How does a small helical protein grip a surface made mostly of loops? This site on the bacterial nicotinamide-nucleotide amidohydrolase PncC mixes glycines, prolines and a phenylalanine with charged and polar groups, which give up water whenever a binder covers them. All structures and binding effects described here come from computational prediction, not measurement.

The target's sequence is: MTVADLLDRAKAKGVMIATAESCTGGMVAAALTDVPGSSVVVDRGFVTYTNDAKQQMLGVNAETLTTHGAVSEEVALEMAEGALKNSQAQLTVSITGIAGPGGSEFKPEGRVCFGLAADGQKTKTETVEFGALGRDKVRLTARDHALDLLSRGLSSIA

The 71-residue minibinder starts as: VSRRTITVDDLTPAEFDGFANDPDMQRNVAFYAANGLPVDIADLIRQGLAEMVRNAPEAAERKLEEYRARR

In silico complex, binder last:
Amino acid sequence: MTVADLLDRAKAKGVMIATAESCTGGMVAAALTDVPGSSVVVDRGFVTYTNDAKQQMLGVNAETLTTHGAVSEEVALEMAEGALKNSQAQLTVSITGIAGPGGSEFKPEGRVCFGLAADGQKTKTETVEFGALGRDKVRLTARDHALDLLSRGLSSIA
Amino acid sequence: VSRRTITVDDLTPAEFDGFANDPDMQRNVAFYAANGLPVDIADLIRQGLAEMVRNAPEAAERKLEEYRARR
């Protein structure tokens, strides 16, 4: 599936997309906007690299961050829902994880948590262990997974 | 409000061993070893705990309690 195919499907359904990225640094939004005419279906991207940014831009609760850490399904859920609330999008994806090199807060390189939020649906989350592929490859693989999640989320919208 | 300050120097032997034997820590150790980087368990625990206390102090407290409960 190509990004152009994803955006064509979003256009056909009248669905706007937004992203909430951390470890991918904007790479998902960049992939979406690399397609000419993407502004028809891509509303905005949030890049929240710090915990303060997650709280300030997406409304992630301070207690969730202190209780579970930034790389958690709980934070990924709130990031995706925050992106939905603070945008014109009907479908959002969030990405928070450990790109490396090495682990952080005892969590290993390649652990990435995702959120997928849509109007009227329960937000879905998952954790994927990509492994210690190296920083560049972890980030690139996480980007592609987020695009796949958007494709699957779009299929669930009537 | 808790008054306990968490530092690596204050870990009980059970807490230290808990971190050292944690599967996530073992994956981090394996990463360092596989890449020819220095492997010092005490330094990895010190670094990870400092990061967790700074960013997720309640998670740090919960993990310490879990390790103490293991005996």
């Amino acid at each position: 599936m190509t990004v152009a195919d994803l955006l064509d499907r979003a256009k056909a359904k009248g669905v706007m997309i937004a992203t909430a990225e951390s470890c991918t640094g904007g790479m998902v939004a960049a992939a979406l906007t690399d397609v000419p005419g993407s502004s028809v279906v891509v509303d905005r991207g949030f890049v929240t690299y710090t915990n303060d940014a997650k709280q300030q831009m997406l409304g992630v609760n301070a207690e969730t961050l202190t209780t579970h850490g930034a790389v958690s399904e709980e934070v990924a859920l709130e990031m995706a829902e925050g992106a939905l609330k603070n945008s014109q999008a009907q479908l959002t994806v969030s990405i928070t994880g450990i790109a490396g090199p090495g682990g952080s807060e005892f969590k290993p390189e390649g652990r990435v948590c995702f959120g997928l939020a849509a109007d009227g649906q329960k937000t879905k989350t998952e954790t994927v262990e990509f492994g210690a592929l190296g920083r560049d490859k972890v980030r690139l693989t996480a980007r592609d997974h987020a695009l796949d999640l958007l494709s699957r989320g779009l299929s669930s919208i009537a | 409000v808790s008054r306990r300050t968490i530092t690596v120097d204050d870990l009980t032997p059970a807490e230290f061993d808990g971190f050292a034997n944690d599967p996530d820590m073992q994956r981090n150790v394996a990463f360092y070893a596989a890449n020819g980087l220095p492997v010092d368990i005490a330094d990895l625990i010190r670094q990870g705990l400092a990061e967790m206390v700074r960013n997720a102090p309640e998670a740090a407290e919960r993990k310490l309690e879990e390790y103490r409960a293991r005996r």

Each round makes an edit to the best design so far and is judged against that design.

Problem 1. What's the binding verdict on N55Q?

Solution. Unfavorable: predicted binding is weaker. In the binder's helix 3, N55 hydrogen-bonds to target E105 and rests against it. Glutamine carries the same amide one carbon farther out, so exact placement may matter, although the variant cannot be positioned reliably on the target. N55 stays.

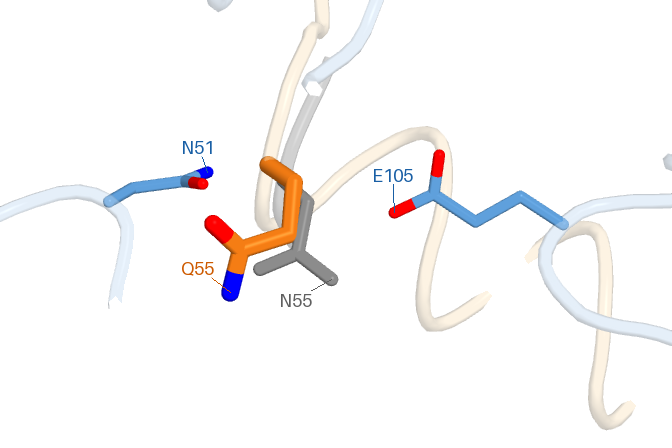
N55Q is laid onto the earlier design's pose near target N51 and E105, with the old side chain gray, the new one orange and target residues blue. Dashes in these pictures mark polar contacts in a single prediction; only those that persist from model to model count as bonds in the text.

Problem 2. If A56D were the only difference from the best design so far, would binding remain the same?

Solution. No, it is predicted to decrease. A56, in the binder loop between helices 3 and 4, sits against target T66. Aspartate adds bulk and charge where there may be little room, but its contacts are uncertain. The edit is dropped.

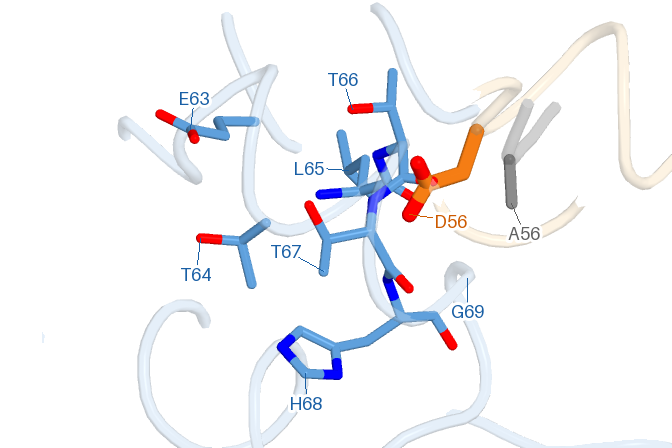
A56D is overlaid on the earlier pose beside target residues E63 through G69.

Problem 3. Would F31W make the binder better?

Solution. Probably, yes: modelled binding improves. F31, in binder helix 2, lies against target P101 and G102. Tryptophan preserves that packing and adds a hydrogen bond to target E109. Its ring NH, a donor that phenylalanine lacks, plausibly explains the gain. F31W is carried forward.

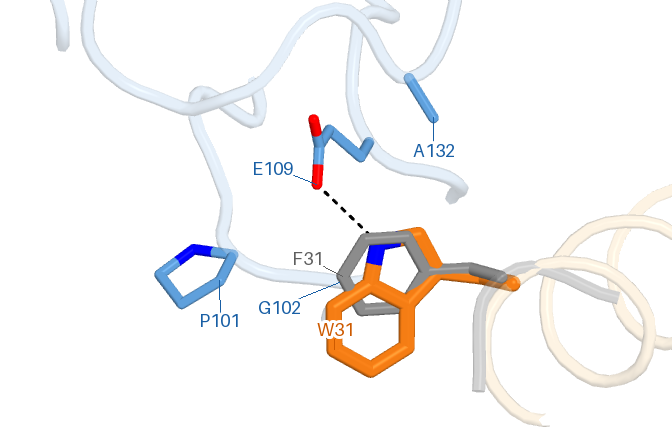
F31W is shown with target P101, G102, E109 and A132.

Problem 4. What's the verdict on A56L?

Solution. Unfavorable: predicted binding is far weaker. Alanine's contact with target T66 gives way to a complex too uncertain to interpret. Since a charged and a nonpolar replacement both do worse, size is the likely shared difficulty. A56 stays.

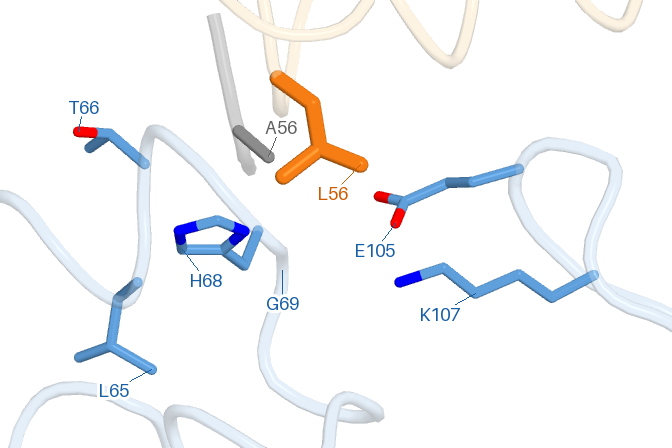
A56L appears among target L65, T66, H68, G69, E105 and K107.

Problem 5. With N55T as the only change, would binding remain the same?

Solution. No, it is expected to fall sharply. Threonine can donate a hydrogen bond, but its short, branched side chain may not reach target E105 as asparagine does. No dependable bound structure emerges to check this, and the edit is set aside.

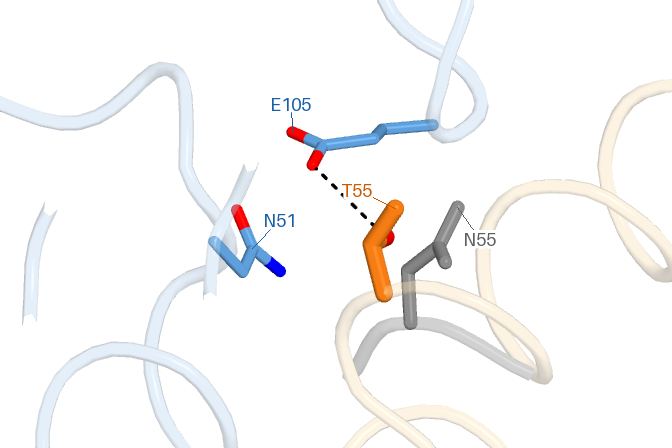
N55T is shown beside target N51 and E105.

Problem 6. Would N55H improve the binder?

Solution. Probably not; it looks far worse in the prediction. Histidine puts a ring in place of the amide that bonds to target E105, and the binder's placement becomes uncertain. Together, these polar replacements suggest that asparagine's particular length and shape matter, and N55 remains.

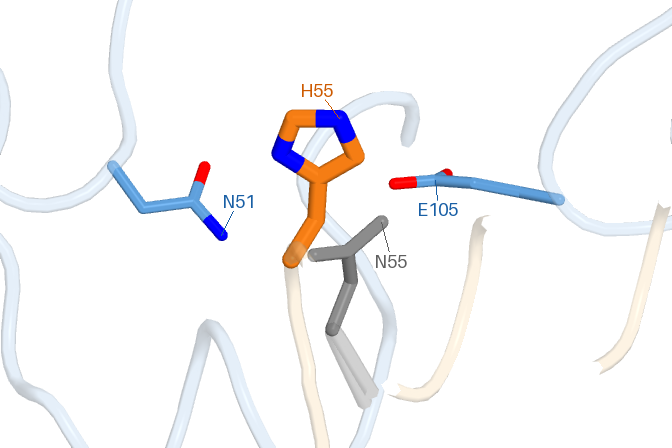
N55H is drawn with target N51 and E105.

Problem 7. How does binding fare with L49F?

Solution. Unfavorably: it is computed to be much weaker. L49, in binder helix 3, joins binder F19, M25 and M52 around target F106. A larger, rigid ring may crowd this nonpolar cluster, though the variant gives no trustworthy arrangement to inspect. Leucine is retained.

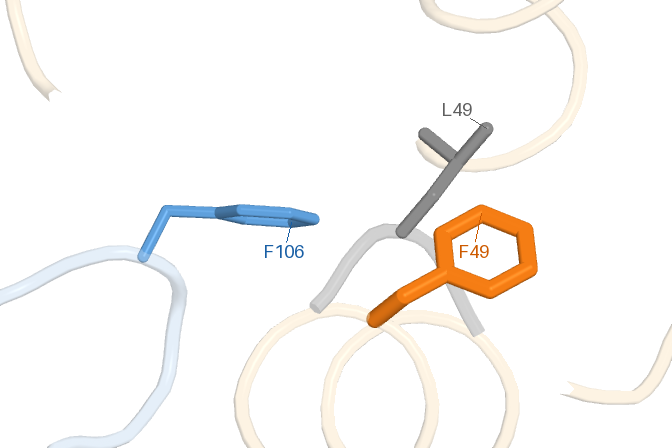
L49F appears next to target F106.

Problem 8. If E58L were the only difference, would binding stay the same?

Solution. No, it is predicted to increase. E58, early in binder helix 4, hydrogen-bonds to target T66 and T67. Leucine gives up those side-chain bonds but keeps both the backbone hydrogen bond and the packing with T66. Perhaps glutamate's bonds do not repay the cost of stripping water from its charge. E58L joins F31W in the best design so far.

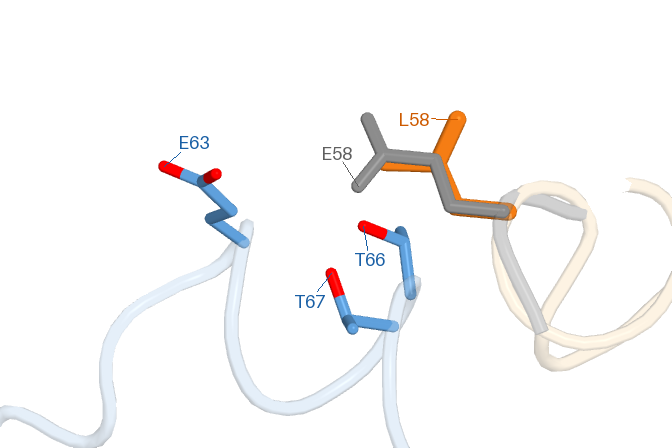
E58L is shown with target E63, T66 and T67.

Problem 9. Would D24N make the binder better?

Solution. Probably not; predicted binding is much worse. D24, in binder helix 2, touches target P108 and forms a salt bridge with target R111. Asparagine is similar in size but neutral, which points to the lost charge as a cause, although its own contacts are unresolved. D24 stays.

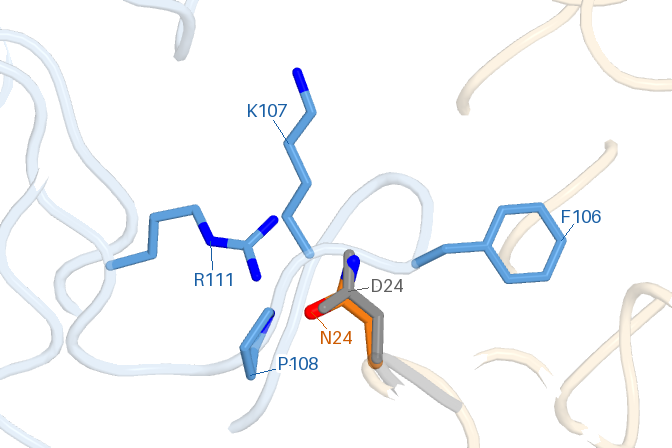
D24N is laid onto the earlier pose near target F106, K107, P108 and R111.

Problem 10. What's the binding verdict on D24E?

Solution. Unfavorable: modelled binding is far weaker, with no reliable placement on the target. Glutamate keeps the charge but adds a carbon. Pairing with target R111 while resting on P108 therefore seems to need both aspartate's charge and its short reach. The edit is discarded.

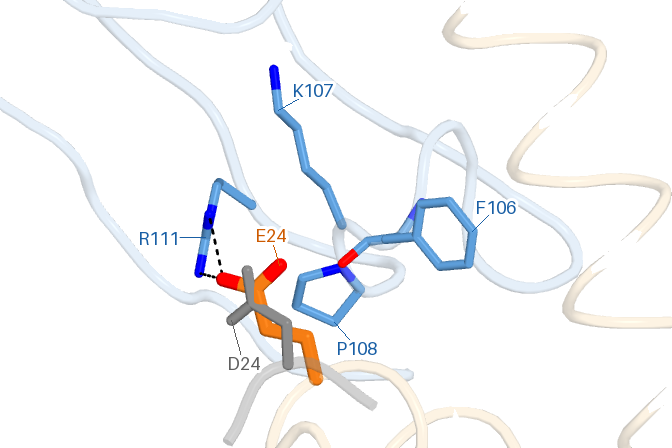
D24E is drawn with target F106, K107, P108 and R111.

Problem 11. With G48L alone changed, would binding hold steady?

Solution. No, it is expected to decrease. G48, in binder helix 3, only grazes target E105 and F106, whereas leucine presses against S104 and F106. Elsewhere, binder N28 gains a hydrogen bond to the backbone of target G103, and binder W31 gains packing against target E109. These added contacts do not explain the decline. Glycine stays.

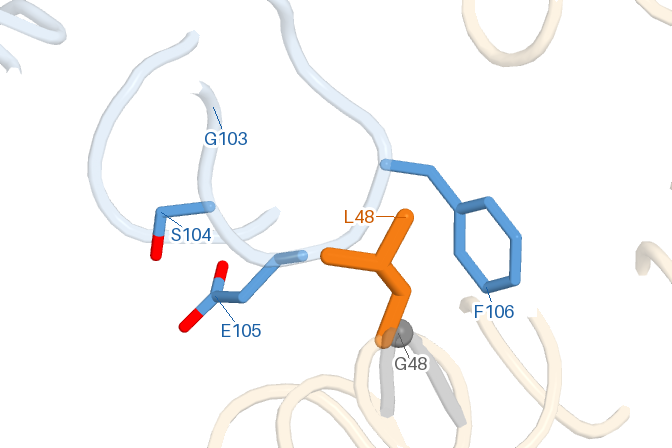
G48L is shown beside target G103, S104, E105 and F106.

Problem 12. Would E51R be an improvement?

Solution. Probably not; computed binding looks far worse. E51, in binder helix 3, lies against target E105 and hydrogen-bonds to its backbone. Arginine merely brushes target G103, S104 and E105. A carboxylate can accept a bond from a backbone NH and arginine cannot, which may outweigh any attraction to E105's negative charge. E51 is kept.

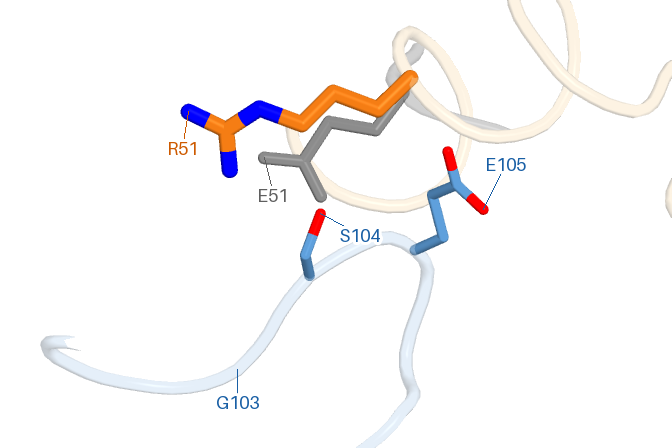
E51R appears with target G103, S104 and E105.

Problem 13. What's the verdict on R27E?

Solution. Unfavorable: weaker binding is predicted. R27, in binder helix 2, rests on target P108 and, despite the nearby positive charge of target R111, forms a salt bridge with target E129. Glutamate retains only the P108 contact. Losing the bridge apparently costs more than relieving the repulsion saves, and R27 remains.

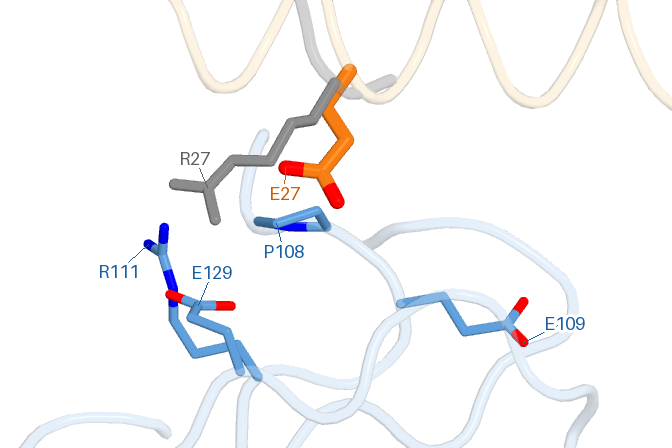
R27E is shown among target P108, E109, R111 and E129.

Problem 14. If A59T were the only difference, would binding remain the same?

Solution. No, it is predicted to drop steeply. A59, in binder helix 4, shares a backbone-to-backbone hydrogen bond with target T66. Threonine keeps it and adds bonds to the backbones of target T66, T67 and H68, so the contacts leave the loss unexplained. Alanine stays.

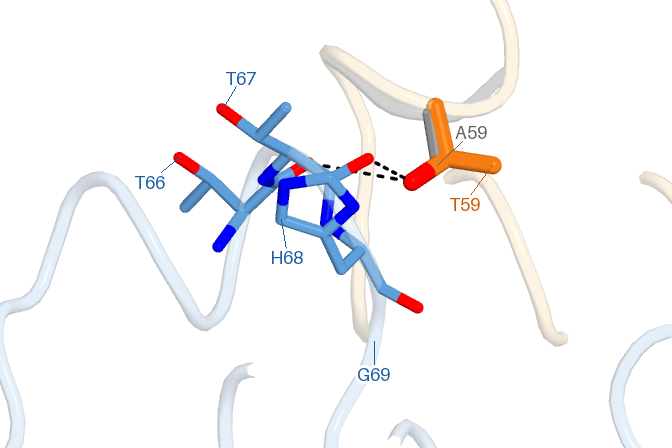
A59T is drawn beside target T66, T67, H68 and G69.

Problem 15. Would A60L make the binder better?

Solution. Probably, yes: predicted binding is stronger. Neither alanine nor leucine at this position in binder helix 4 touches the target consistently, so contacts offer no explanation. Leucine might steady the binder's own fold, but that is conjecture. A60L is carried forward with F31W and E58L.

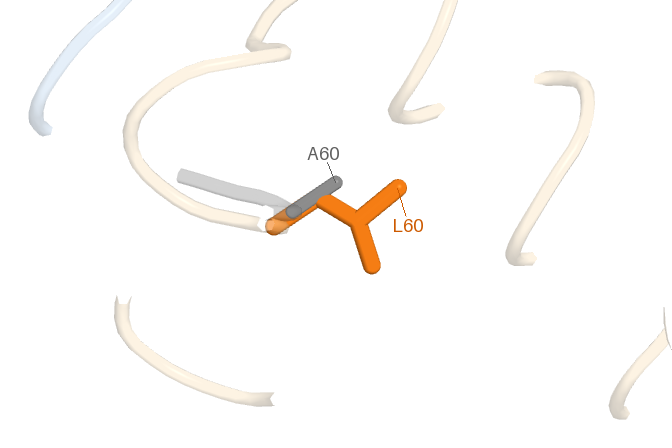
A60L is shown with no target residue close enough to draw.

Problem 16. How does binding fare with N28S?

Solution. Unfavorably: it is modelled as far weaker. N28, in binder helix 2, hydrogen-bonds to the backbone of target F106. Serine, presumably too short for that bond, only skims target G103, K107 and P108. Binder W31 picks up a contact with target A132, evidently too little to compensate. N28 is retained.

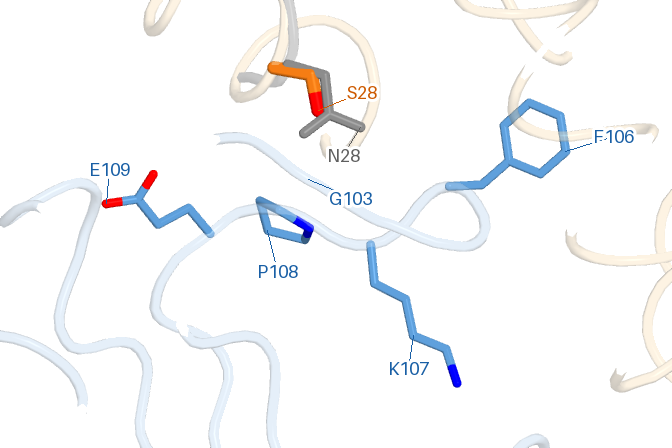
N28S appears with target G103 and F106 through E109.

Problem 17. With A33R as the only change, would binding remain the same?

Solution. Yes, it is predicted to stay about the same. Neither side chain at this position in binder helix 2 makes lasting contact with the target. Binder A56 loses its packing against target T66, with little apparent effect. The edit is not adopted.

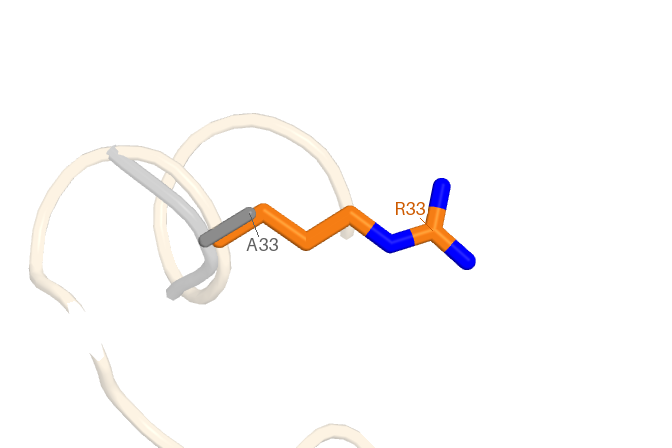
A33R is shown with no target residue within drawing range.

The best design overall combines F31W, E58L and A60L. It is predicted to bind far better than the start, with a confidently modelled interface.

Its sequence is: VSRRTITVDDLTPAEFDGFANDPDMQRNVAWYAANGLPVDIADLIRQGLAEMVRNAPLALERKLEEYRARR

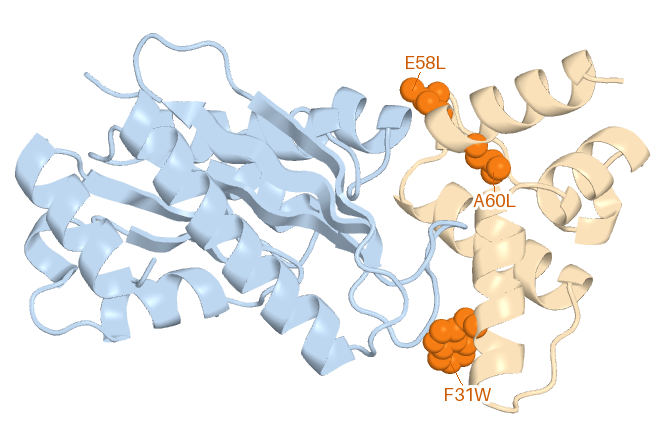
The final complex shows the target in pale blue and the binder in pale orange, with side chains changed by F31W, E58L and A60L as orange spheres.

What, then, does this target want? Around target F106, the predictions favor a nonpolar cluster of binder F19, M25, L49 and M52, with leucine preferred to phenylalanine at 49. Over target P101 and G102 they favor binder W31, an aromatic ring that can also donate a hydrogen bond to target E109. The polar contacts appear to need precise reach and chemistry: binder D24 with target R111, binder R27 with target E129, binder N55 with target E105, and binder N28 and E51 with the backbones of target F106 and E105, respectively.

Against target T66, the predictions favor binder A56, P57, L58 and A59, which rely on packing and backbone hydrogen bonds. Leucine is also preferred at binder position 60, without any steady target contact. The predictions argue against enlarging binder G48, A56 or A59, reversing the charge at R27 or E51, and swapping D24, N28 or N55 even for close chemical relatives. On this surface, added contacts alone are no assurance of stronger predicted binding.